# Designing a minibinder against a Cafeteria roenbergensis fibronectin type-III domain

A phenylalanine on a β-strand is the only aromatic residue in this binding site, set among aliphatic and polar side chains and flanked by loops. It belongs to a fibronectin type-III domain-containing protein from Cafeteria roenbergensis, and the sequence used here may cover only one domain. All structures and effects on binding are computed rather than measured, with each outcome resting on how favorable the predicted interface looks.

Target sequence: MAAASADGAAPPKPDPPLPQNPQEESIDLEWAAVAGATGYIVLVRLFPEPFESAKEHFVLGDACKTTVSPLRPTSTYGFRLVAVRGTARSEPSEECMMDTQAADCTPKERKCAVM

Starting binder, 73 residues: NNEYELYEKFKEESREEIRFYLLYGKGMSGQEIVEREFEYVKVKYGIEDESESLFYIMEIAAIYFEVKAELQQ

The predicted pose of the binder on its target:
Amino acid sequence: MAAASADGAAPPKPDPPLPQNPQEESIDLEWAAVAGATGYIVLVRLFPEPFESAKEHFVLGDACKTTVSPLRPTSTYGFRLVAVRGTARSEPSEECMMDTQAADCTPKERKCAVM
Amino acid sequence: NNEYELYEKFKEESREEIRFYLLYGKGMSGQEIVEREFEYVKVKYGIEDESESLFYIMEIAAIYFEVKAELQQ
């Protein structure tokens, strides 16, 4: 964590986001607001891919929640939160994880297990 | 330095566009304003790189809050 940035002080490392409401192709996240944040970056990785390959999802700083989509069904995703003040970035939060829902793989057909 | 001039021009233009959206863009959320301005900037300046895109949307978000605060005075 560099002591200085060209655009001012970085925000403190945020608490991890709370994932909830998993769907087949999306997961909602919410988090505690970070004072002075102009934005947040949600880092999204598909387990077991390394966190370094995470995709970055930007959220404007007046919100403390987002829906991450599209995601793969029947998959485990890891999330970390970065708070942003101008172009200065906090350290990423600790990771939290959640699974997406399965696609309906036995929709009304007479699958042996459901007869 | 042409890059510095383009960067300063981007900030001036985005500030004016965001002011317009805040004053006249009925029903637009802050996220919608920032995203629309970013799409305009992306096309105008030919931004294709994902890392560069993130830098610009962060700048636009910061500008959004500056302008919003000024208009609330």
């Amino acid at each position: 964590m560099a002591a200085a940035s060209a655009d001012g002080a970085a925000p403190p490392k945020p608490d991890p986001p709370l994932p909830q409401n998993p769907q087949e192709e999306s997961i909602d996240l919410e988090w505690a607001a970070v004072a002075g944040a102009t934005g947040y970056i949600v880092l999204v990785r598909l387990f077991p891919e390394p966190f370094e390959s995470a995709k970055e999802h930007f959220v404007l700083g007046d919100a403390c929640k987002t829906t991450v989509s599209p995601l793969r069904p029947t998959s485990t995703y890891g999330f970390r939160l970065v708070a942003v003040r101008g172009t200065a970035r906090s350290e990423p939060s600790e990771e939290c994880m959640m699974d997406t829902q399965a696609a309906d793989c036995t929709p009304k057909e007479r699958k042996c297990a459901v007869m | 330095n042409n890059e510095y001039e383009l960067y300063e021009k981007f900030k001036e233009e985005s500030r004016e566009e965001i002011r317009f959206y805040l004053l006249y863009g009925k029903g637009m959320s802050g996220q919608e304003i920032v995203e629309r301005e970013f799409e305009y900037v992306k096309v105008k300046y030919g931004i294709e790189d994902e890392s560069e895109s993130l830098f610009y949307i962060m700048e636009i978000a910061a500008i959004y809050f500056e302008v919003k605060a000024e208009l609330q005075q």

The phenylalanine is target F58. The site also includes target T38, I41, E56, V59, L60 and V84 on strands, and G61, D62 and G86 to R89 in loops. The binder meets it with helices 2 and 3. Each variant is made from the current lead, the best design so far, which at first is the starting binder.

## G30V

Binder G30, in helix 2, only grazes target L60 and D62. G30V is predicted to leave the design a much weaker binder.

The valine makes no more contact than the glycine, but its surroundings shift. Binder Q31 loses its hydrogen bond to the backbone of target L60 and merely rests against that residue, while binder Y64 and F65 lose touch with it. A branched side chain here probably disturbs the fit around L60.

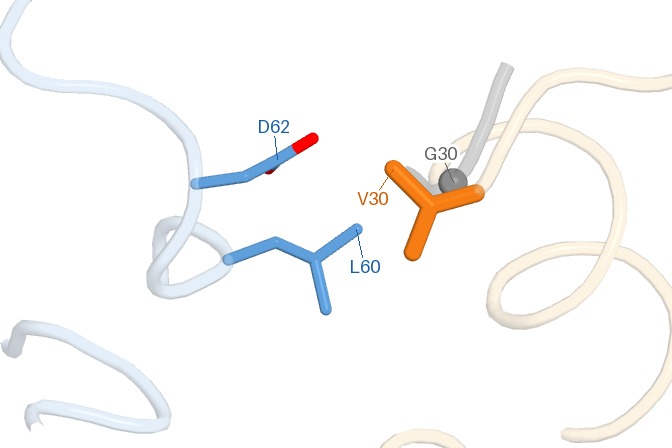
G30V beside target L60 and D62, with the old side chain in gray, the new one in orange and target residues in blue. Each close-up shows one of several predicted models, with close polar atoms joined by dashes; the text goes by what most predictions agree on, which may be fewer bonds.

## M58A

Binder M58, in helix 3, stretches across target F58, V84, T87 and R89. Against the current lead, the M58A variant loses heavily on predicted affinity.

The variant cannot be placed on the target with confidence. Methionine is long and flexible enough to fill the space between strand and loop, and a methyl group would likely leave most of it empty.

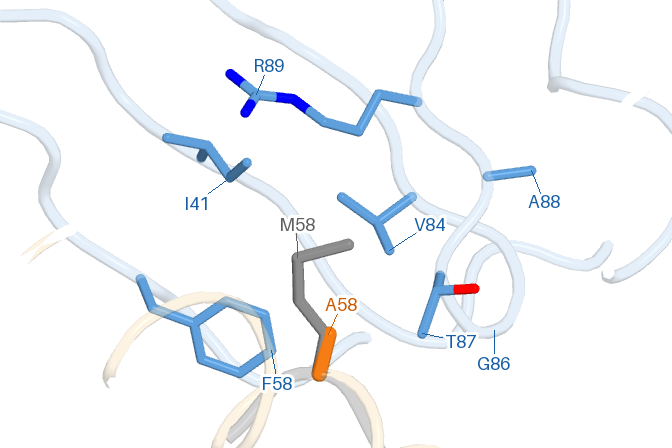
M58A laid onto the earlier design's pose, near target I41, F58, V84, T87 and R89.

## A61K

Binder A61, in helix 3, sits against target F58. The A61K variant's computed affinity for the target drops sharply.

No reliable binding mode emerges. Alanine lets a helix approach an aromatic ring closely, whereas lysine probably finds too little room and no easy way to keep its charge in water.

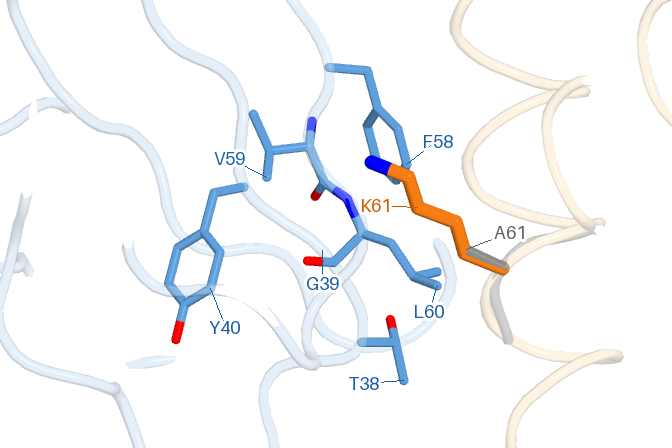
A61K laid onto the earlier design's pose, near target T38, F58, V59 and L60.

## Q31N

Binder Q31, in helix 2, hydrogen-bonds to the backbone of target L60. When Q31N modifies the binder, its predicted affinity falls steeply.

The position of the binder becomes uncertain. Asparagine keeps the amide but is one methylene shorter, which suggests that reach matters: the right chemical group is of little use if it stops short of the target backbone.

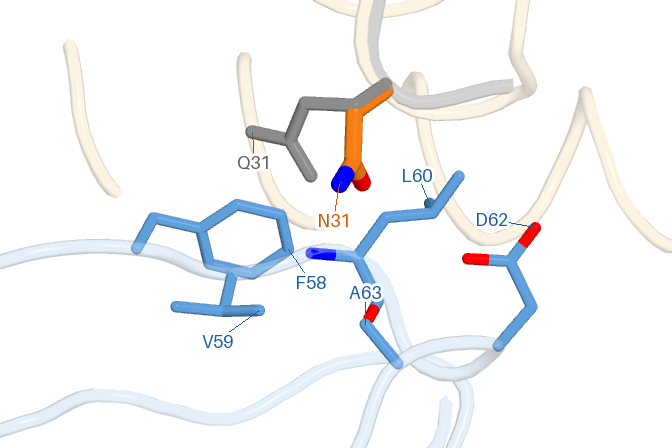
Q31N laid onto the earlier design's pose, near target F58, V59 and L60.

## L54F, E59A and A61S

These changes all lie in helix 3, where binder L54 touches target I41, E56 and F58, binder E59 touches target T87, and binder A61 touches target F58. Their likely combined effect is that binding gets weaker.

The new F54 keeps target I41 and E56 but loses F58, as does binder M58. Binder A59 only brushes T87, while S61 still meets F58. Binder Q31 gains a hydrogen bond to the F58 backbone and a contact with target V59. Poorer coverage of the aromatic ring may outweigh these gains, though no single change can be blamed.

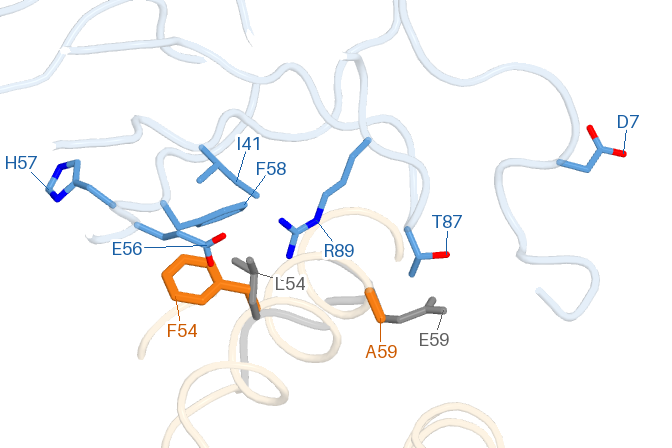
L54F and E59A, with target I41, E56, F58 and T87 among the residues drawn.

## F65L

Binder F65, in helix 3, covers target T38, L60, G61 and D62. With F65L introduced, the modelled affinity falls a long way.

Leucine retains T38 and D62 but no longer reaches L60 or G61, and a new contact between binder A62 and target T38 does not compensate. Hydrophobicity alone seems insufficient. A broad, flat ring is probably better suited to lying over a glycine, where the target backbone is exposed.

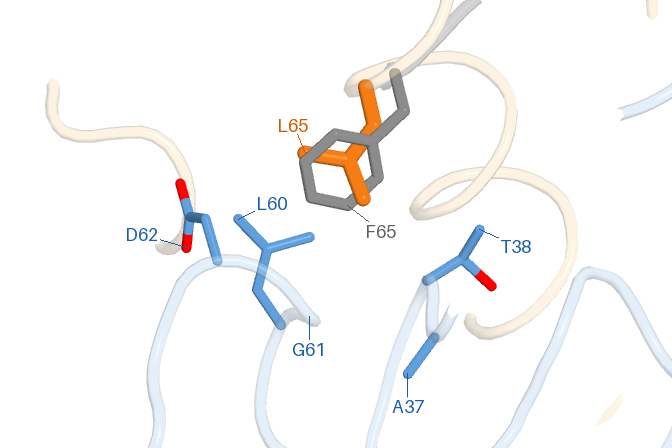
F65L beside target T38, L60, G61 and D62.

## F55E, Y64M and F65T

In helix 3, binder F55 rests on target T87, Y64 on target L60, and F65 on the patch from T38 to D62 described above. Together, F55E, Y64M and F65T are expected to leave a far weaker binder.

The prediction settles on no dependable complex. Removing these aromatic rings plausibly strips nonpolar surface from both ends of the interface. The result agrees with F65L, but the separate costs at positions 55 and 64 are unknown.

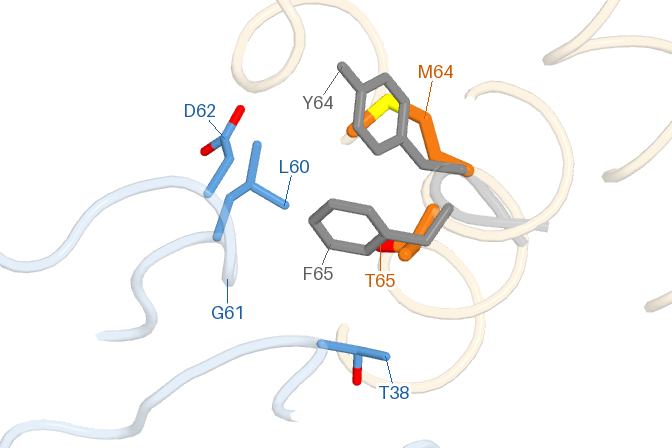
F65T and Y64M near target T38, L60, G61 and D62.

## E59D, A61E and F65Y

Binder E59 contacts target T87, binder A61 contacts target F58, and binder F65 contacts target T38, L60, G61 and D62. Against the current lead, this variant loses on predicted affinity by a wide margin.

Its placement is unreliable. Glutamate at 61 would bring bulk and charge against the F58 ring, echoing A61K, although the shorter acid at 59 or the added hydroxyl at 65 could also contribute. This variant cannot show whether tyrosine alone is tolerated.

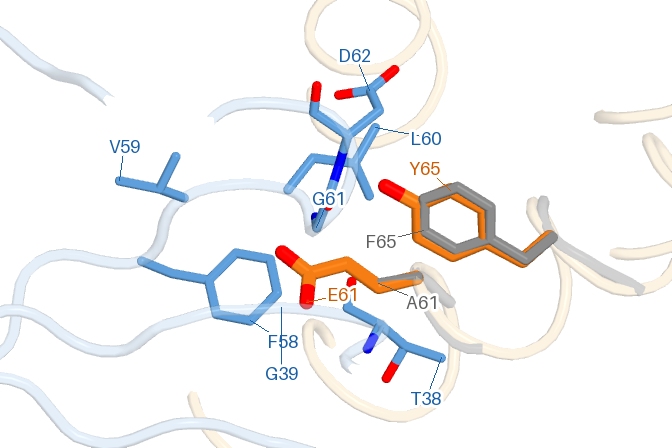
F65Y and A61E laid onto the earlier design's pose, near target T38, F58, L60, G61 and D62.

## L54D

Binder L54 lies against target I41, E56 and F58. The L54D variant's predicted affinity decreases.

Aspartate forms a salt bridge with target R89, but it also sits close to the like charge of target E56 and gives up the leucine's packing. Binder M58 loses target F58, while binder Q31 gains a hydrogen bond to the F58 backbone and a contact with target V59. The salt bridge apparently cannot pay for the repulsion and the lost nonpolar contact.

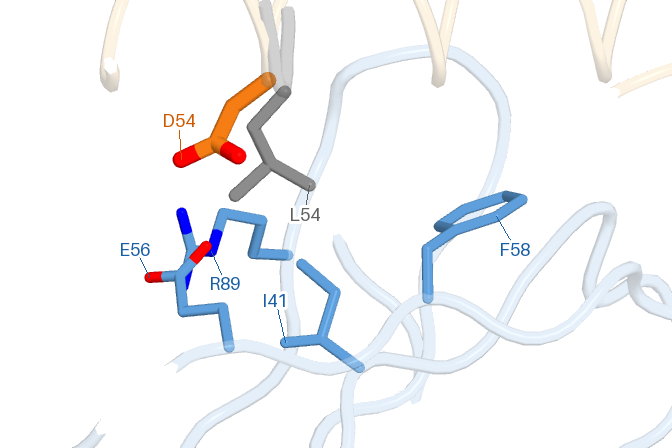
L54D among target I41, E56, F58 and R89.

## L54A, F55L and F65E

Binder L54 meets target I41, E56 and F58, its neighbor F55 meets target T87, and F65 covers target T38, L60, G61 and D62. When these changes modify the binder, its computed affinity falls sharply.

No trustworthy arrangement is found. Positions 54 and 55 both shrink, and position 65 brings an acid toward target D62. Lost packing and charge repulsion are both plausible causes and cannot be separated here.

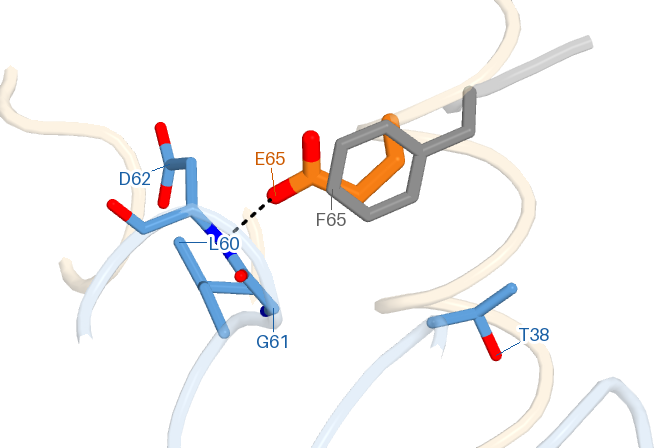
F65E near target T38, L60, G61 and D62.

## A61I

This change replaces the methyl group that binder A61 presents to target F58. The likely effect of A61I is that binding gets much weaker.

The binder has no well-defined position on the target. Isoleucine is uncharged and hydrophobic, so together with A61K it points to size as the problem. Serine, which keeps the F58 contact in an earlier combination, fits the idea that only a small side chain has room.

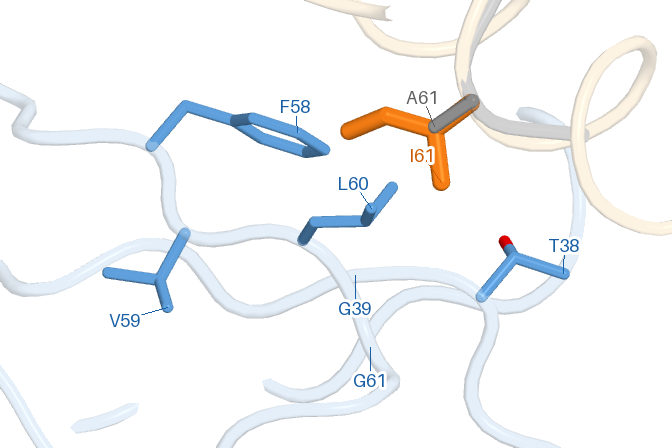
A61I laid onto the earlier design's pose, near target T38, F58, V59 and L60.

## Q31W

Binder Q31 supplies the hydrogen bond to the backbone of target L60. With Q31W introduced, the predicted affinity falls markedly.

The modelled complex is too uncertain to read contacts from. Tryptophan can donate a hydrogen bond, but its rigid, bulky ring probably cannot reproduce the geometry of the amide. With both a shorter and a larger residue faring poorly, glutamine looks closely matched to this spot.

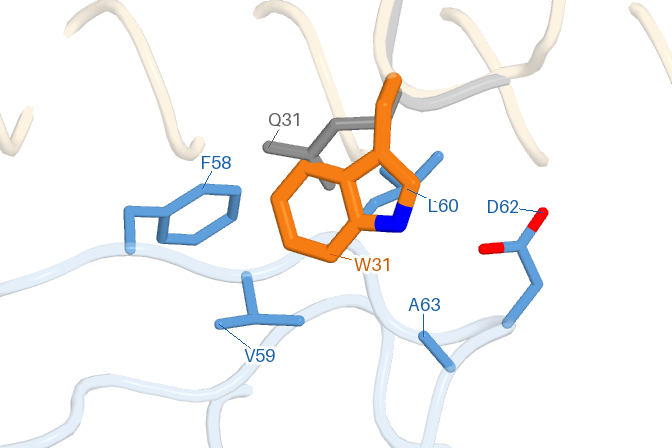
Q31W laid onto the earlier design's pose, near target F58, V59 and L60.

## L54H

Here histidine replaces the binder leucine that touches target I41, E56 and F58. L54H is predicted to leave a much weaker binder.

No convincing binding mode remains. Like aspartate, histidine is polar and probably a poor partner for I41 and F58. It fares worse than aspartate, perhaps because it cannot offer a salt bridge to target R89.

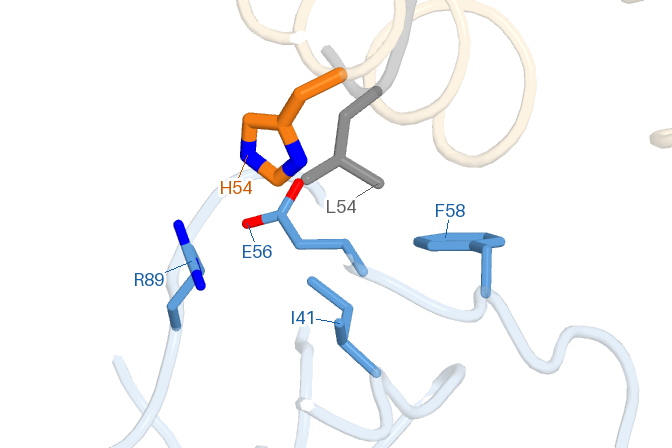
L54H near target I41, E56, F58 and R89.

## I57L

Binder I57, in helix 3, leans on target F58. Against the current lead, the I57L variant wins on predicted affinity, and it becomes the new lead.

L57 touches the same residue, so the contacts alone do not explain the gain. Leucine branches farther from the backbone and favors helices more than isoleucine does, which may steady helix 3 or improve the fit against the ring.

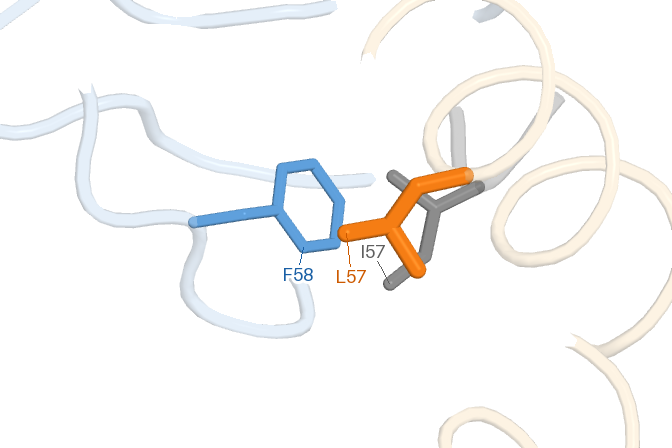
I57L beside target F58.

## F38L, S53A and A69E

Binder F38 lies in helix 2, and binder S53 and A69 lie in helix 3. None is in consistent contact with the target. This variant's predicted affinity increases, and all three changes join I57L in the current lead.

The new side chains also stay off the target. Binder Q31 gains a hydrogen bond to the backbone of target F58, and binder M58 loses its contact with that residue. The same shift appears with L54D, which is predicted to be weaker, so it cannot explain the gain by itself. An indirect effect on helix stability or packing is plausible, but no one change can take the credit.

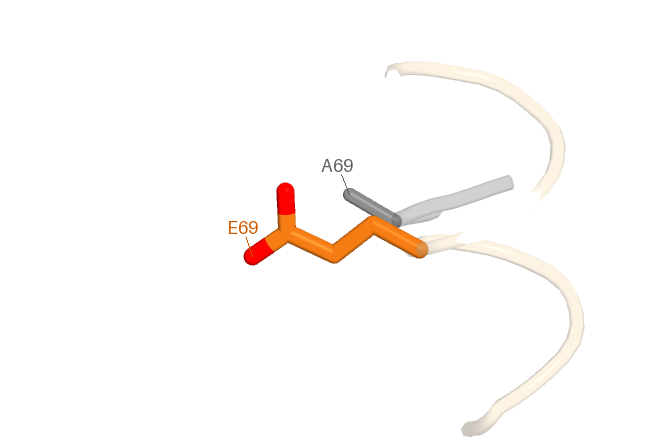
A69E, with no target residue close enough to be drawn.

## Q31K, L54M and F55E

In the current lead, binder Q31 hydrogen-bonds to the backbone of target F58 and L60 and touches target V59. Binder L54 meets target I41, E56 and F58, and binder F55 meets target T87. When these changes modify the binder, its expected affinity falls steeply.

The variant has no dependable placement. Lysine can donate hydrogen bonds but cannot accept them as an amide does, which may spoil pairing with the backbone. The changes at 54 and 55 could add to the loss.

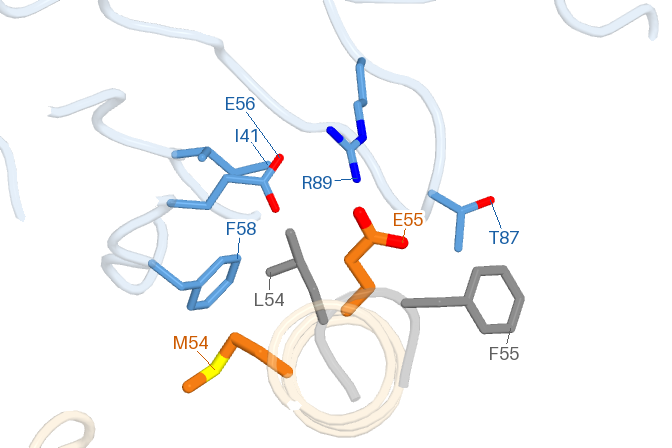
L54M and F55E laid onto the earlier design's pose, near target I41, E56, F58, T87 and R89.

## E59G

Binder E59 rests against target T87. The likely effect of E59G is that binding gets weaker, so the current lead is kept.

Glycine makes only glancing contact with T87, as alanine does in an earlier combination. The glutamate's methylene groups probably provide useful packing, and glycine may also loosen the helix.

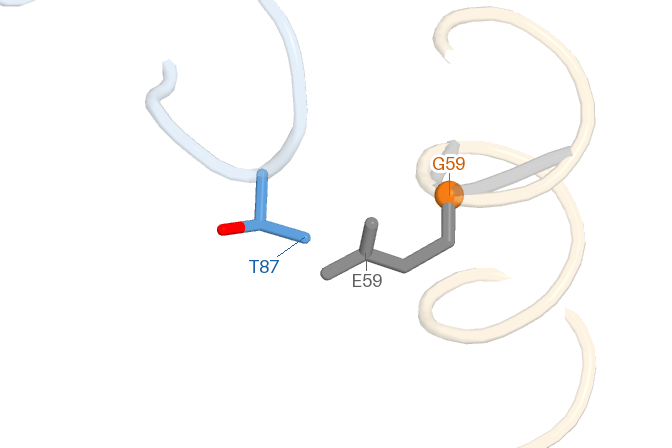
E59G beside target T87.

## The resulting design

The best design overall carries F38L, S53A, I57L and A69E. It is predicted to bind far better than the starting binder, and its interface is modelled with confidence. That interface includes a salt bridge between binder K68 and target D62.

Final sequence: NNEYELYEKFKEESREEIRFYLLYGKGMSGQEIVERELEYVKVKYGIEDESEALFYLMEIAAIYFEVKEELQQ

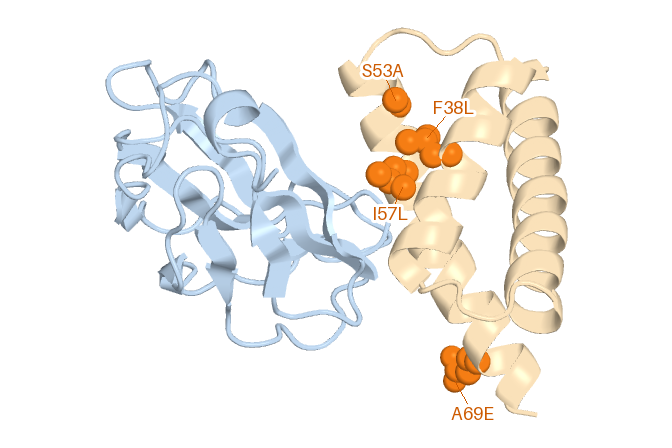
The whole final complex, with the target in pale blue, the binder in pale orange and the side chains that differ from the start as orange spheres.

## What the target wants from a binder

The predictions favor close nonpolar packing around target F58, with leucines at binder positions 54 and 57 and a small alanine at 61. They also favor a long methionine at binder 58 reaching target V84, T87 and R89, and a glutamine at 31 that pairs with the backbone of target F58 and L60.

At one end of the site, binder F65 provides a broad ring over target T38, L60, G61 and D62, while binder V34 and Y64 help cover L60. At the other, binder F55 and E59 rest on target T87. The individual importance of V34, F55, Y64 and K68 is untested.

The predictions argue against added bulk at binder 30 or 61, polar replacements at 54, a different length or shape at 31, and smaller side chains at 58, 59 or 65. The modelled gains come from keeping these anchors, making a subtle swap beside target F58, and adjusting the helices away from the interface.